Substitutions in a designed binder for a C1q domain-containing protein

The target is a C1q domain-containing protein from Dreissena polymorpha.

Target sequence: MLRNRTCTNPTPTLYGKTCEGNPESYAVCARTACHVVAFNAHGFHELSNYVNAFPSVIFNEGNAYNPSTGHFTAPVDGIYYFTTQMCCQANSGINFYLEKGSENMSVNTRLTATEQTEHTYSSCTSASSSVKLTMNEHVWVKMYSIYTSTTIYEDGVNAWISFTGMLTQEL

Starting binder sequence: NDPGITEEEERGFLERMASKFRERRRREAREAGEPLDEAAADAAELKRQSERYTPEAVALLREVLAQ

Co-folded model of the target and the binder:
Amino acid sequence: MLRNRTCTNPTPTLYGKTCEGNPESYAVCARTACHVVAFNAHGFHELSNYVNAFPSVIFNEGNAYNPSTGHFTAPVDGIYYFTTQMCCQANSGINFYLEKGSENMSVNTRLTATEQTEHTYSSCTSASSSVKLTMNEHVWVKMYSIYTSTTIYEDGVNAWISFTGMLTQEL
Amino acid sequence: NDPGITEEEERGFLERMASKFRERRRREAREAGEPLDEAAADAAELKRQSERYTPEAVALLREVLAQ
Repeated sequence: MLRNRTCTNPTPTLYGKTCEGNPESYAVCARTACHVVAFNAHGFHELSNYVNAFPSVIFNEGNAYNPSTGHFTAPVDGIYYFTTQMCCQANSGINFYLEKGSENMSVNTRLTATEQTEHTYSSCTSASSSVKLTMNEHVWVKMYSIYTSTTIYEDGVNAWISFTGMLTQEL
Repeated sequence: NDPGITEEEERGFLERMASKFRERRRREAREAGEPLDEAAADAAELKRQSERYTPEAVALLREVLAQ
């Protein structure tokens, strides 16, 4: 029996989604994602809709992250993983959300949140989530409307403020 | 139209912030062996936060501190 363990576009994964009652066929079903989809973006740029548009793109494999909108768009059905970090100045605090939804954000679901309440020193907090996405679902980092740029701690050098994600399992 | 974070959620965050400000102030006064004027400390905190938060958020924080 031929086992094909590669995923190619458009070559079918003869074996990636075919979990049959045959042990050899089942080995190919336990594979990582066929597409390379991952990004890392930095920086603070809050848009008028309160999404942060992490404008400094370090890498963007699969071109699924849009730094103009701050949205990640799932190019395929799959399980994805995201994490984000924000930092705030001493004697202030910050709260933010990872959310998924439609491009215009009229449909949305909160995935996870974090907050940093007031501290004596500048400090950071992170939020992370895995999530099942269908093709063309978006993911973004949503800020409260209460902040100004002086709430945020970012020096433009050390990439304190980041958003990163990847496709972990294609479905 | 973007269904956003509600005023109730923003107030909840500001309530947690105010609680932290007060806890820190009380701890510091106790460690220094000094009395604490809570009203004056709250007023000073509002003034500092006006440099960080929007005027609408500062007004909401003032309401939170008055409770």

Every structure and every binding outcome described here was computed, not measured.

1. The first design carried D2N, in the loop before helix 1. Here D2N was predicted to raise binding, so it became the working design. D2 had made a salt bridge with the target's K142. N2 hydrogen-bonded to K142 and to the backbone of M143 with its side chain, and packed against Y50. A neutral amide probably suited this polar spot by bonding to more than one partner.

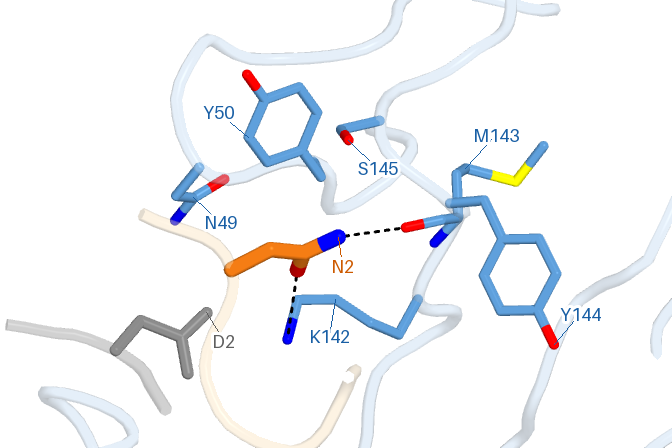
Close-up of D2N, with the old side chain gray, the new one orange and the target's N49, Y50, K142, M143, Y144 and S145 blue. Throughout, dashed lines are the polar contacts of just the one model drawn; the description keeps to bonds found in a majority of the models.

2. The next design tested P3D, one position along the same loop. Per the model, P3D probably impaired recognition of the target severely, and the working design stayed as it was. The backbone of P3 had hydrogen-bonded to the target's K142, whereas D3 had no reliably predicted placement. An acid near a lysine might look promising, so charge alone does not account for the loss, and the contacts offer no clear reason.

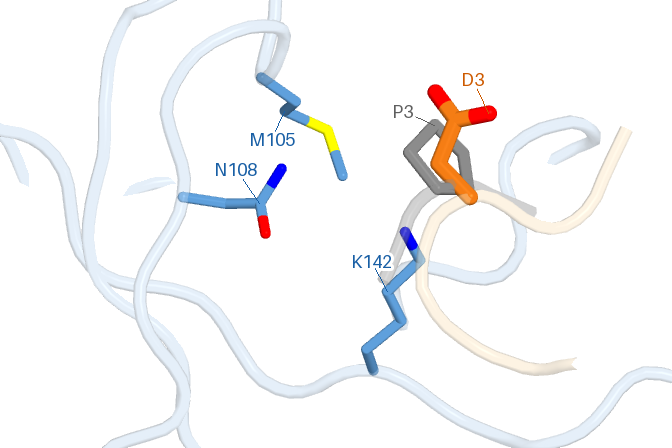
Close-up of P3D, with the target's M105, N108 and K142.

3. This design combined F13R, in helix 1, with E51D and R52Q, near the end of helix 2. The predicted effect on binding was strongly unfavorable, and the trio was dropped. F13 had packed against the target's G93, I94, N95, E115, Y144 and I146. R52 had packed on Q89 and bonded to S92, T148, T150 and T151, and the backbone of E51 had bonded to T150. No dependable pose emerged for the variant. A charged arginine probably suited F13's largely buried place poorly, but the three substitutions were not separated.

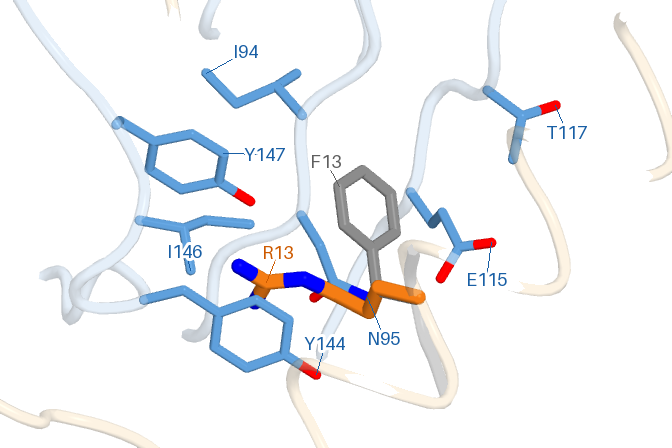
Close-up of F13R laid onto the earlier design's pose, with the target's I94, N95, E115, T117, Y144, I146 and Y147.

4. Two neighbors in helix 2 changed next: E51K and R52N. It seems that this variant would bind the target less strongly than the working design, which was retained. K51 kept its backbone bond to the target's T150 and added one to T148. N52 still bonded to T148, T150 and T151, but no longer packed on Q89. The shorter asparagine may simply have reached less of the surface, though the pair was tested together.

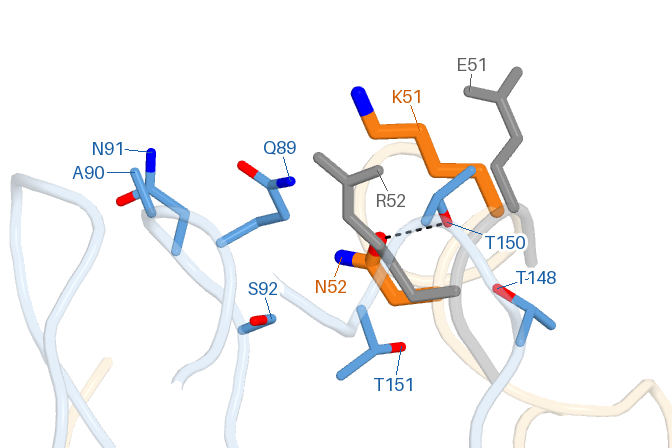
Close-up of R52N and E51K, with the target's Q89, A90, N91, S92, T148, T150 and T151.

5. This design joined I5W, in the first loop, to M17A in helix 1 and E51H in helix 2. Against the target, the combination made for a far worse binder by prediction, and it was set aside. I5 had packed on the target's Y97, K142 and Y144, M17 had only grazed G93 and E118, and E51 had bonded to T150 through its backbone. The variant's pose was too uncertain to compare. Tryptophan's bulk may have been hard to fit at position 5, but the blame cannot be assigned.

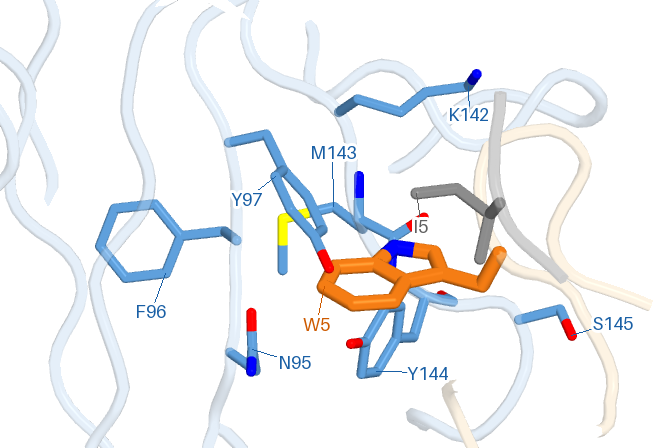
Close-up of I5W laid onto the earlier design's pose, with the target's N95, F96, Y97, K142, M143, Y144 and S145.

6. E51K was then tried alone. Here E51K was predicted to lower binding, so E51 stayed in the working design. The backbone bond from position 51 to the target's T150 survived, and neighboring R52 even gained a backbone-to-backbone bond with T148. These contacts do not explain the decline.

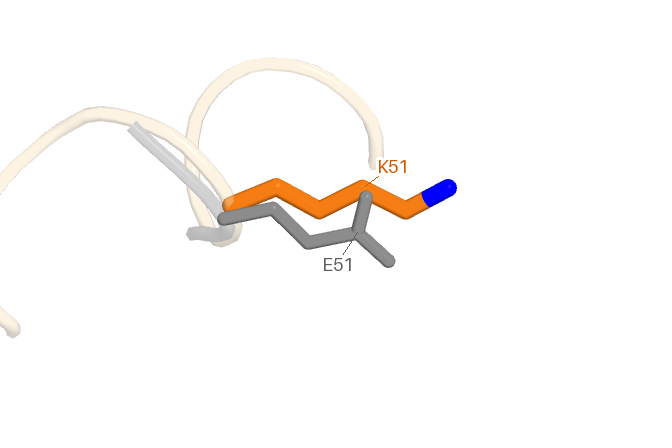
Close-up of E51K, with no target residue close enough to be drawn.

7. Here N1P and N2P altered the start of the chain, while F21N altered helix 1. Per the model, the three together probably impaired recognition of the target, and none was kept. P2 lost N2's contacts with the target's Y50, K142 and M143, and P1 touched nothing steadily. N21 still packed on E118 and also hydrogen-bonded to it. Proline has no side-chain amide to replace N2's bonds, a likely part of the cost, though the design does not isolate it.

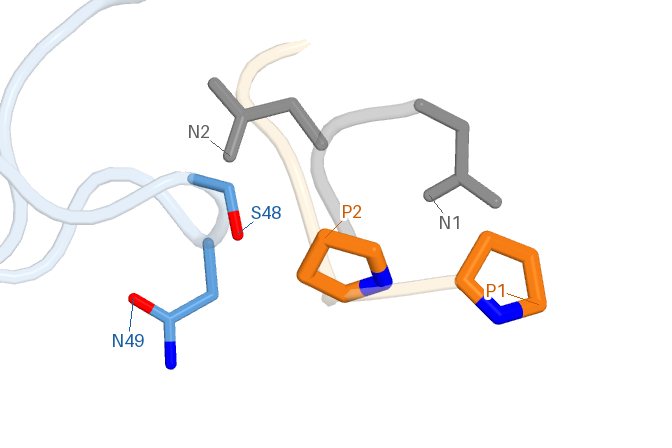
Close-up of N2P and N1P, with the old binder laid onto the new pose and the target's S48 and N49.

8. A single substitution followed in helix 2: R52P. Its predicted effect on binding was strongly unfavorable, and R52 remained. That arginine had packed on the target's Q89, and its side chain had bonded to S92 and the backbone of T150, while its own backbone had bonded to T148 and T151. P52 could not be placed with confidence. A nonpolar proline side chain could not have replaced the arginine's hydrogen bonds, which probably contributed.

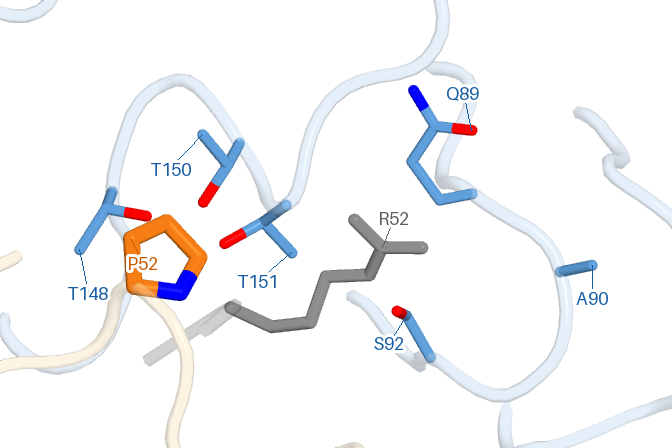
Close-up of R52P laid onto the earlier design's pose, with the target's Q89, A90, S92, T148, T150 and T151.

9. This design brought back E51K and R52N and added I5S in the first loop. It seems that the triple variant would bind the target more strongly than the working design, and it took over that role. S5 gave up I5's packing on the target's Y97 and K142 but stayed against Y144, and it bonded to S145 through both backbone and side chain. G4's backbone gained bonds to Y97 and S145. Since E51K and R52N without I5S had been predicted worse, the small, polar serine probably made the difference in this setting.

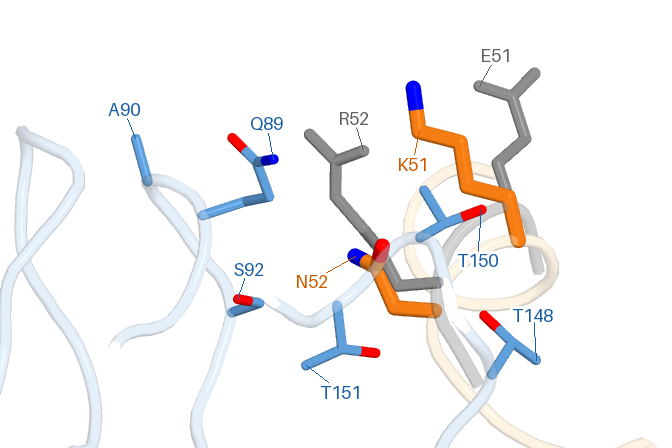
Close-up of R52N and E51K, with the target's Q89, A90, S92, T148, T150 and T151.

10. F13L in helix 1 was combined with N52T and Y53Q, at and just after the end of helix 2. Against the target, this made for a far worse binder by prediction, and the working design stood. F13 had packed across the target's G93, I94, N95, E115, T117, Y144 and I146, N52 had bonded to T148 and T151, and Y53 had bonded to the backbone of G93 and packed on I146 and Y147. The new pose was unreliable. Two aromatic rings were lost at once, a plausible but unseparated cause.

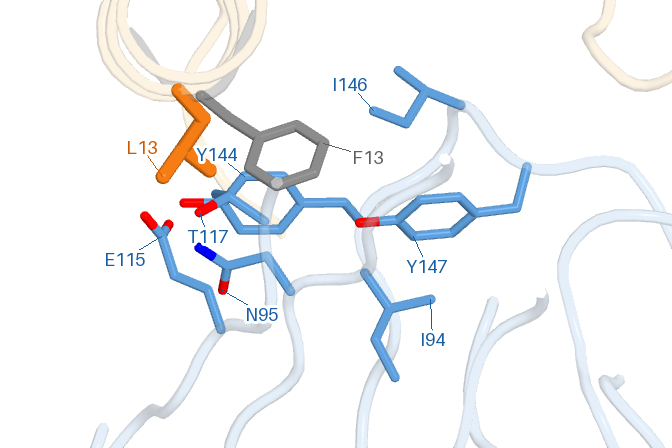
Close-up of F13L laid onto the earlier design's pose, with the target's I94, N95, E115, T117, Y144, I146 and Y147.

11. Y53N, in the loop after helix 2, was tested alone. Here Y53N was predicted to lower binding greatly, and Y53 was kept. The tyrosine had packed on the target's I146 and Y147 and bonded to the backbone of G93. N53 made only marginal contact with I146, Y147 and T148. Asparagine is smaller and has no aromatic ring, which probably explains much of the lost packing.

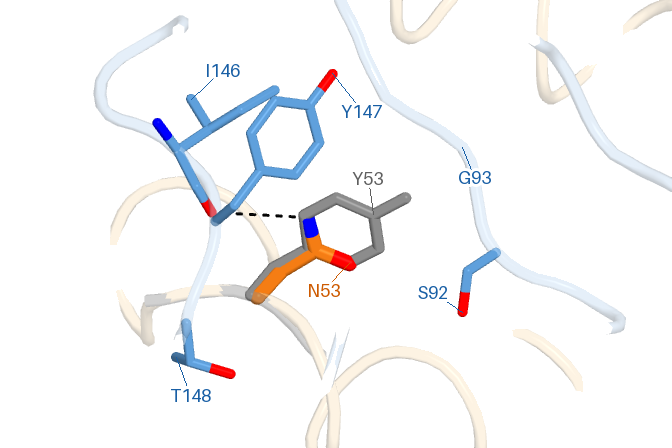
Close-up of Y53N, with the target's S92, G93, I146, Y147 and T148.

12. S5I restored the original loop residue, and E9K reversed a charge in helix 1. Per the model, the pair probably impaired recognition of the target severely, and it was not adopted. S5 had bonded to the target's S145, and E9 had paired with R110 while packing on Y144. The variant gave no trustworthy pose. Lysine would set positive charge near positive R110, a likely problem, but the share due to S5I is unknown.

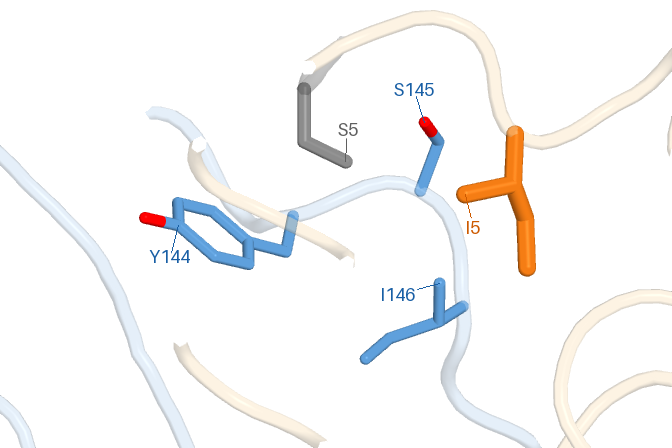
Close-up of S5I laid onto the earlier design's pose, with the target's Y144, S145 and I146.

13. S5D changed position 5 alone. Its predicted effect on binding was strongly unfavorable, so serine stayed. D5 held no steady target contact, losing S5's bonds to the target's S145 and its packing on Y144, and G4 lost its bonds to Y97 and S145. E10 gained contacts with Y144 and S145, which evidently did not compensate in the model. The added negative charge may have been unwelcome where neutral serine had fitted.

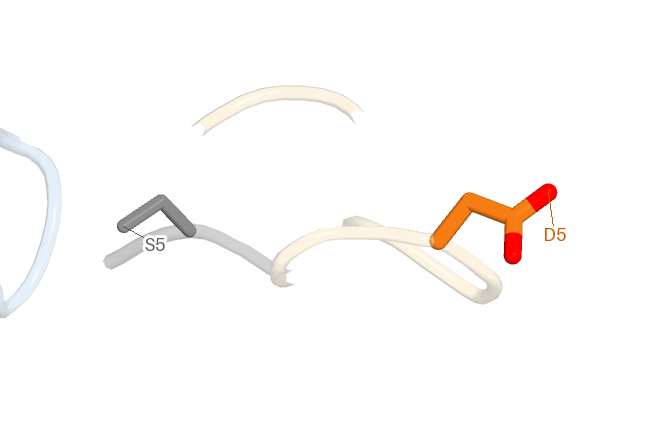
Close-up of S5D, with the old binder laid onto the new pose and no target residue close enough to be drawn.

14. S5F put a large aromatic residue at the same position. It seems that this variant would bind the target much less strongly than the working design, which did not change. F5 packed on the target's Y97, K142, M143 and Y144, but the bonds from S5 to S145 vanished, as did G4's to S145. A nonpolar ring cannot replace serine's side-chain hydrogen bonds, so more packing probably came at too high a price.

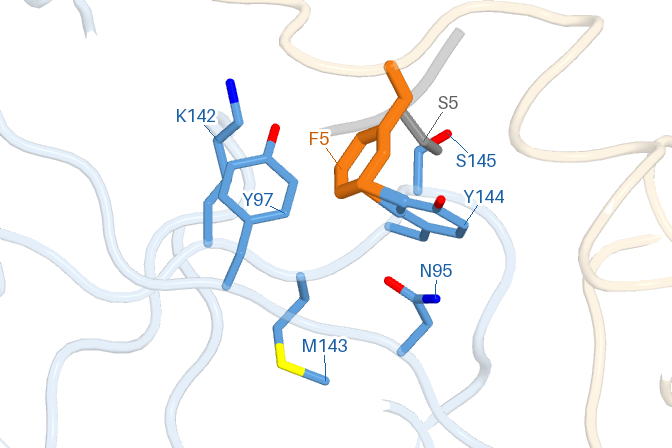
Close-up of S5F, with the target's N95, Y97, K142, M143, Y144 and S145.

15. G4A in the first loop, K20D in helix 1 and A57T in helix 3 were tested together. Against the target, they made for a far worse binder by prediction, and all three were discarded. G4's backbone had bonded to the target's Y97 and S145, K20 had packed on E118, and A57 had packed on I146. The variant could not be posed with confidence. Placing an acid near E118 would probably cause repulsion, but the other two changes may matter as much.

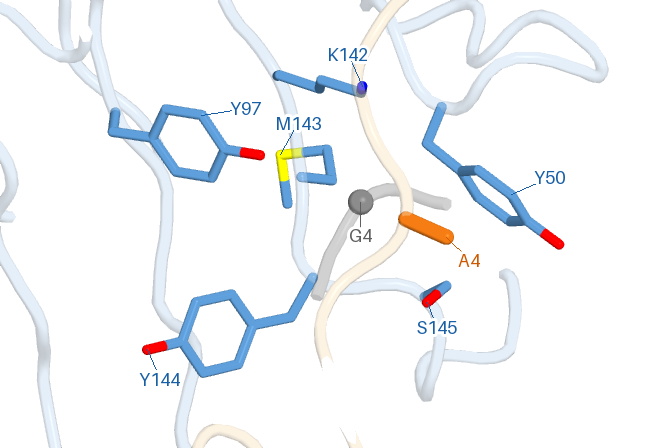
Close-up of G4A laid onto the earlier design's pose, with the target's Y50, Y97, K142, M143, Y144 and S145.

16. K51M, in helix 2, removed a charge. Here K51M was predicted to keep binding about steady, and the working design retained K51. The backbone of residue 51 bonded to the target's T148 and T150 in both versions. The side chain's charge therefore seems to matter little in this setting.

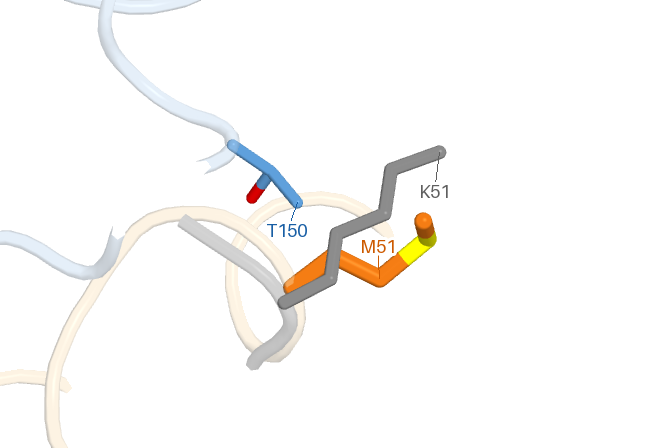
Close-up of K51M, with the target's T150.

17. E45K, in helix 2, was paired with Y53F, in the loop that follows. Per the model, the pair probably enhanced recognition of the target, and it was carried forward. E45 had touched nothing steadily, while K45 formed a salt bridge with the target's E118 and bonded to the backbone of N91. F53 kept its packing on Y147 but lost Y53's contacts with G93 and I146. Opposite charges at K45 and E118 offer a likely reason, though the two substitutions were not tested apart.

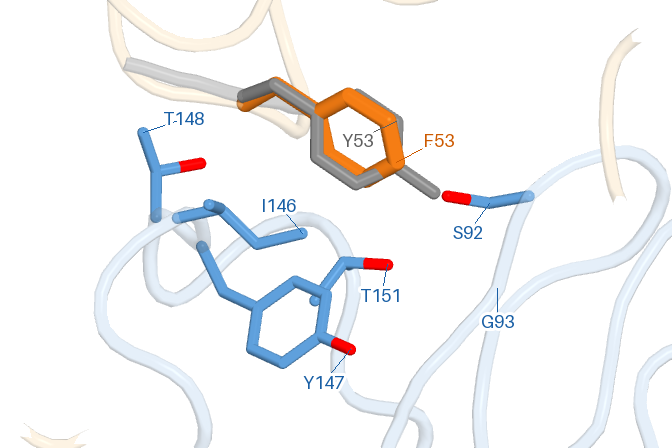
Close-up of Y53F, with the target's S92, G93, I146, Y147, T148 and T151.

18. K45H then changed that helix 2 position alone. Its predicted effect on binding was unfavorable, so K45 stayed. H45 hydrogen-bonded to the target's E118 but lost the salt bridge and the bond to N91. R48 picked up a salt bridge with E118, yet this did not restore the prediction. Histidine is shorter and less reliably charged than lysine, which probably weakened the pairing.

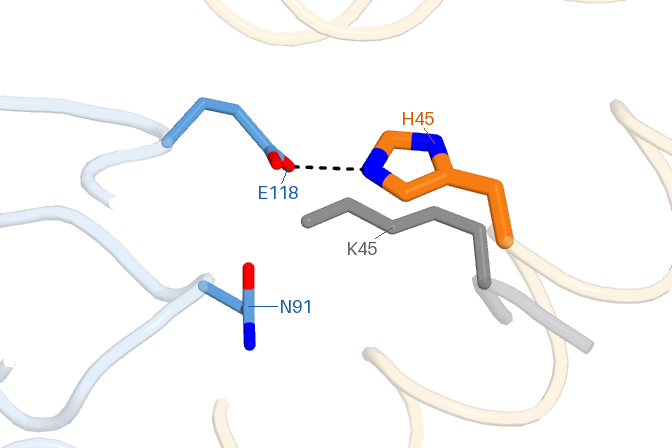
Close-up of K45H, with the target's N91 and E118.

19. S5T, K20H and F53Y touched the first loop, helix 1 and the loop after helix 2. It seems that this variant would bind the target much less strongly than the working design, which was left unchanged. T5 kept the bonds to the target's S145, H20 still packed on T117, and Y53 recovered its bond to G93. G4 lost its bond to Y97, F13 its packing on T117 and M17 its packing on S92. These modest losses do not clearly explain so large a drop.

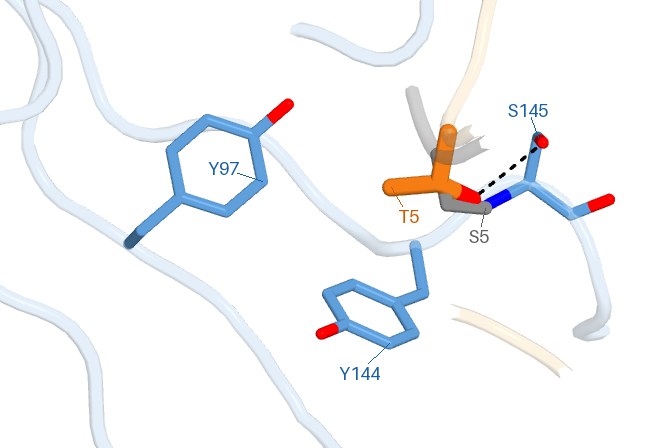
Close-up of S5T, with the target's Y97, Y144 and S145.

The best design overall was the one reached with E45K and Y53F. It differs from the start by D2N, I5S, E45K, E51K, R52N and Y53F, and was predicted to bind far better.

Final binder sequence: NNPGSTEEEERGFLERMASKFRERRRREAREAGEPLDEAAADAAKLKRQSKNFTPEAVALLREVLAQ

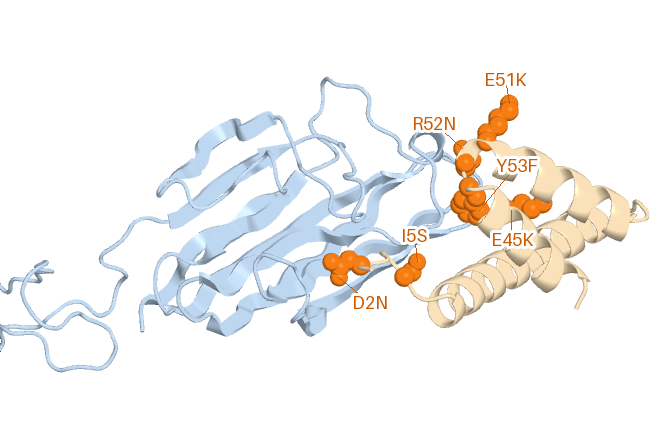
The whole final complex, with the target pale blue, the binder pale orange and the side chains that differ from the start shown as orange spheres.

What does this target want from a binder? In the first loop, the predictions favor N2, a neutral polar side chain near K142 and M143, and P3, since P3D alone was costly. At position 5 they favor a small, neutral, polar serine that bonds to S145. Negative charge and aromatic bulk each did badly there alone, while threonine and a return to isoleucine failed only in combinations.

In helix 1, F13 fills the central patch around I94, Y144 and I146. Arginine and leucine there both appeared in much worse designs, though never alone. Acidic E9 and R16 face R110 and E115 respectively, matching E9's negative charge to a positive partner and R16's positive charge to a negative one. Reversing E9 is best avoided, with the caution that it was tested alongside S5I.

In helix 2, the predictions favor a lysine at 45, opposite E118. At 52, asparagine worked within the improved design, and proline was harmful in the original setting. Position 51 works mainly through its backbone: E51K was unfavorable early on, yet lysine and methionine were about equal later, so its best residue depends on context. At 53, an aromatic ring against Y147 is favored and asparagine is to be avoided, while the choice between tyrosine and phenylalanine remains unsettled.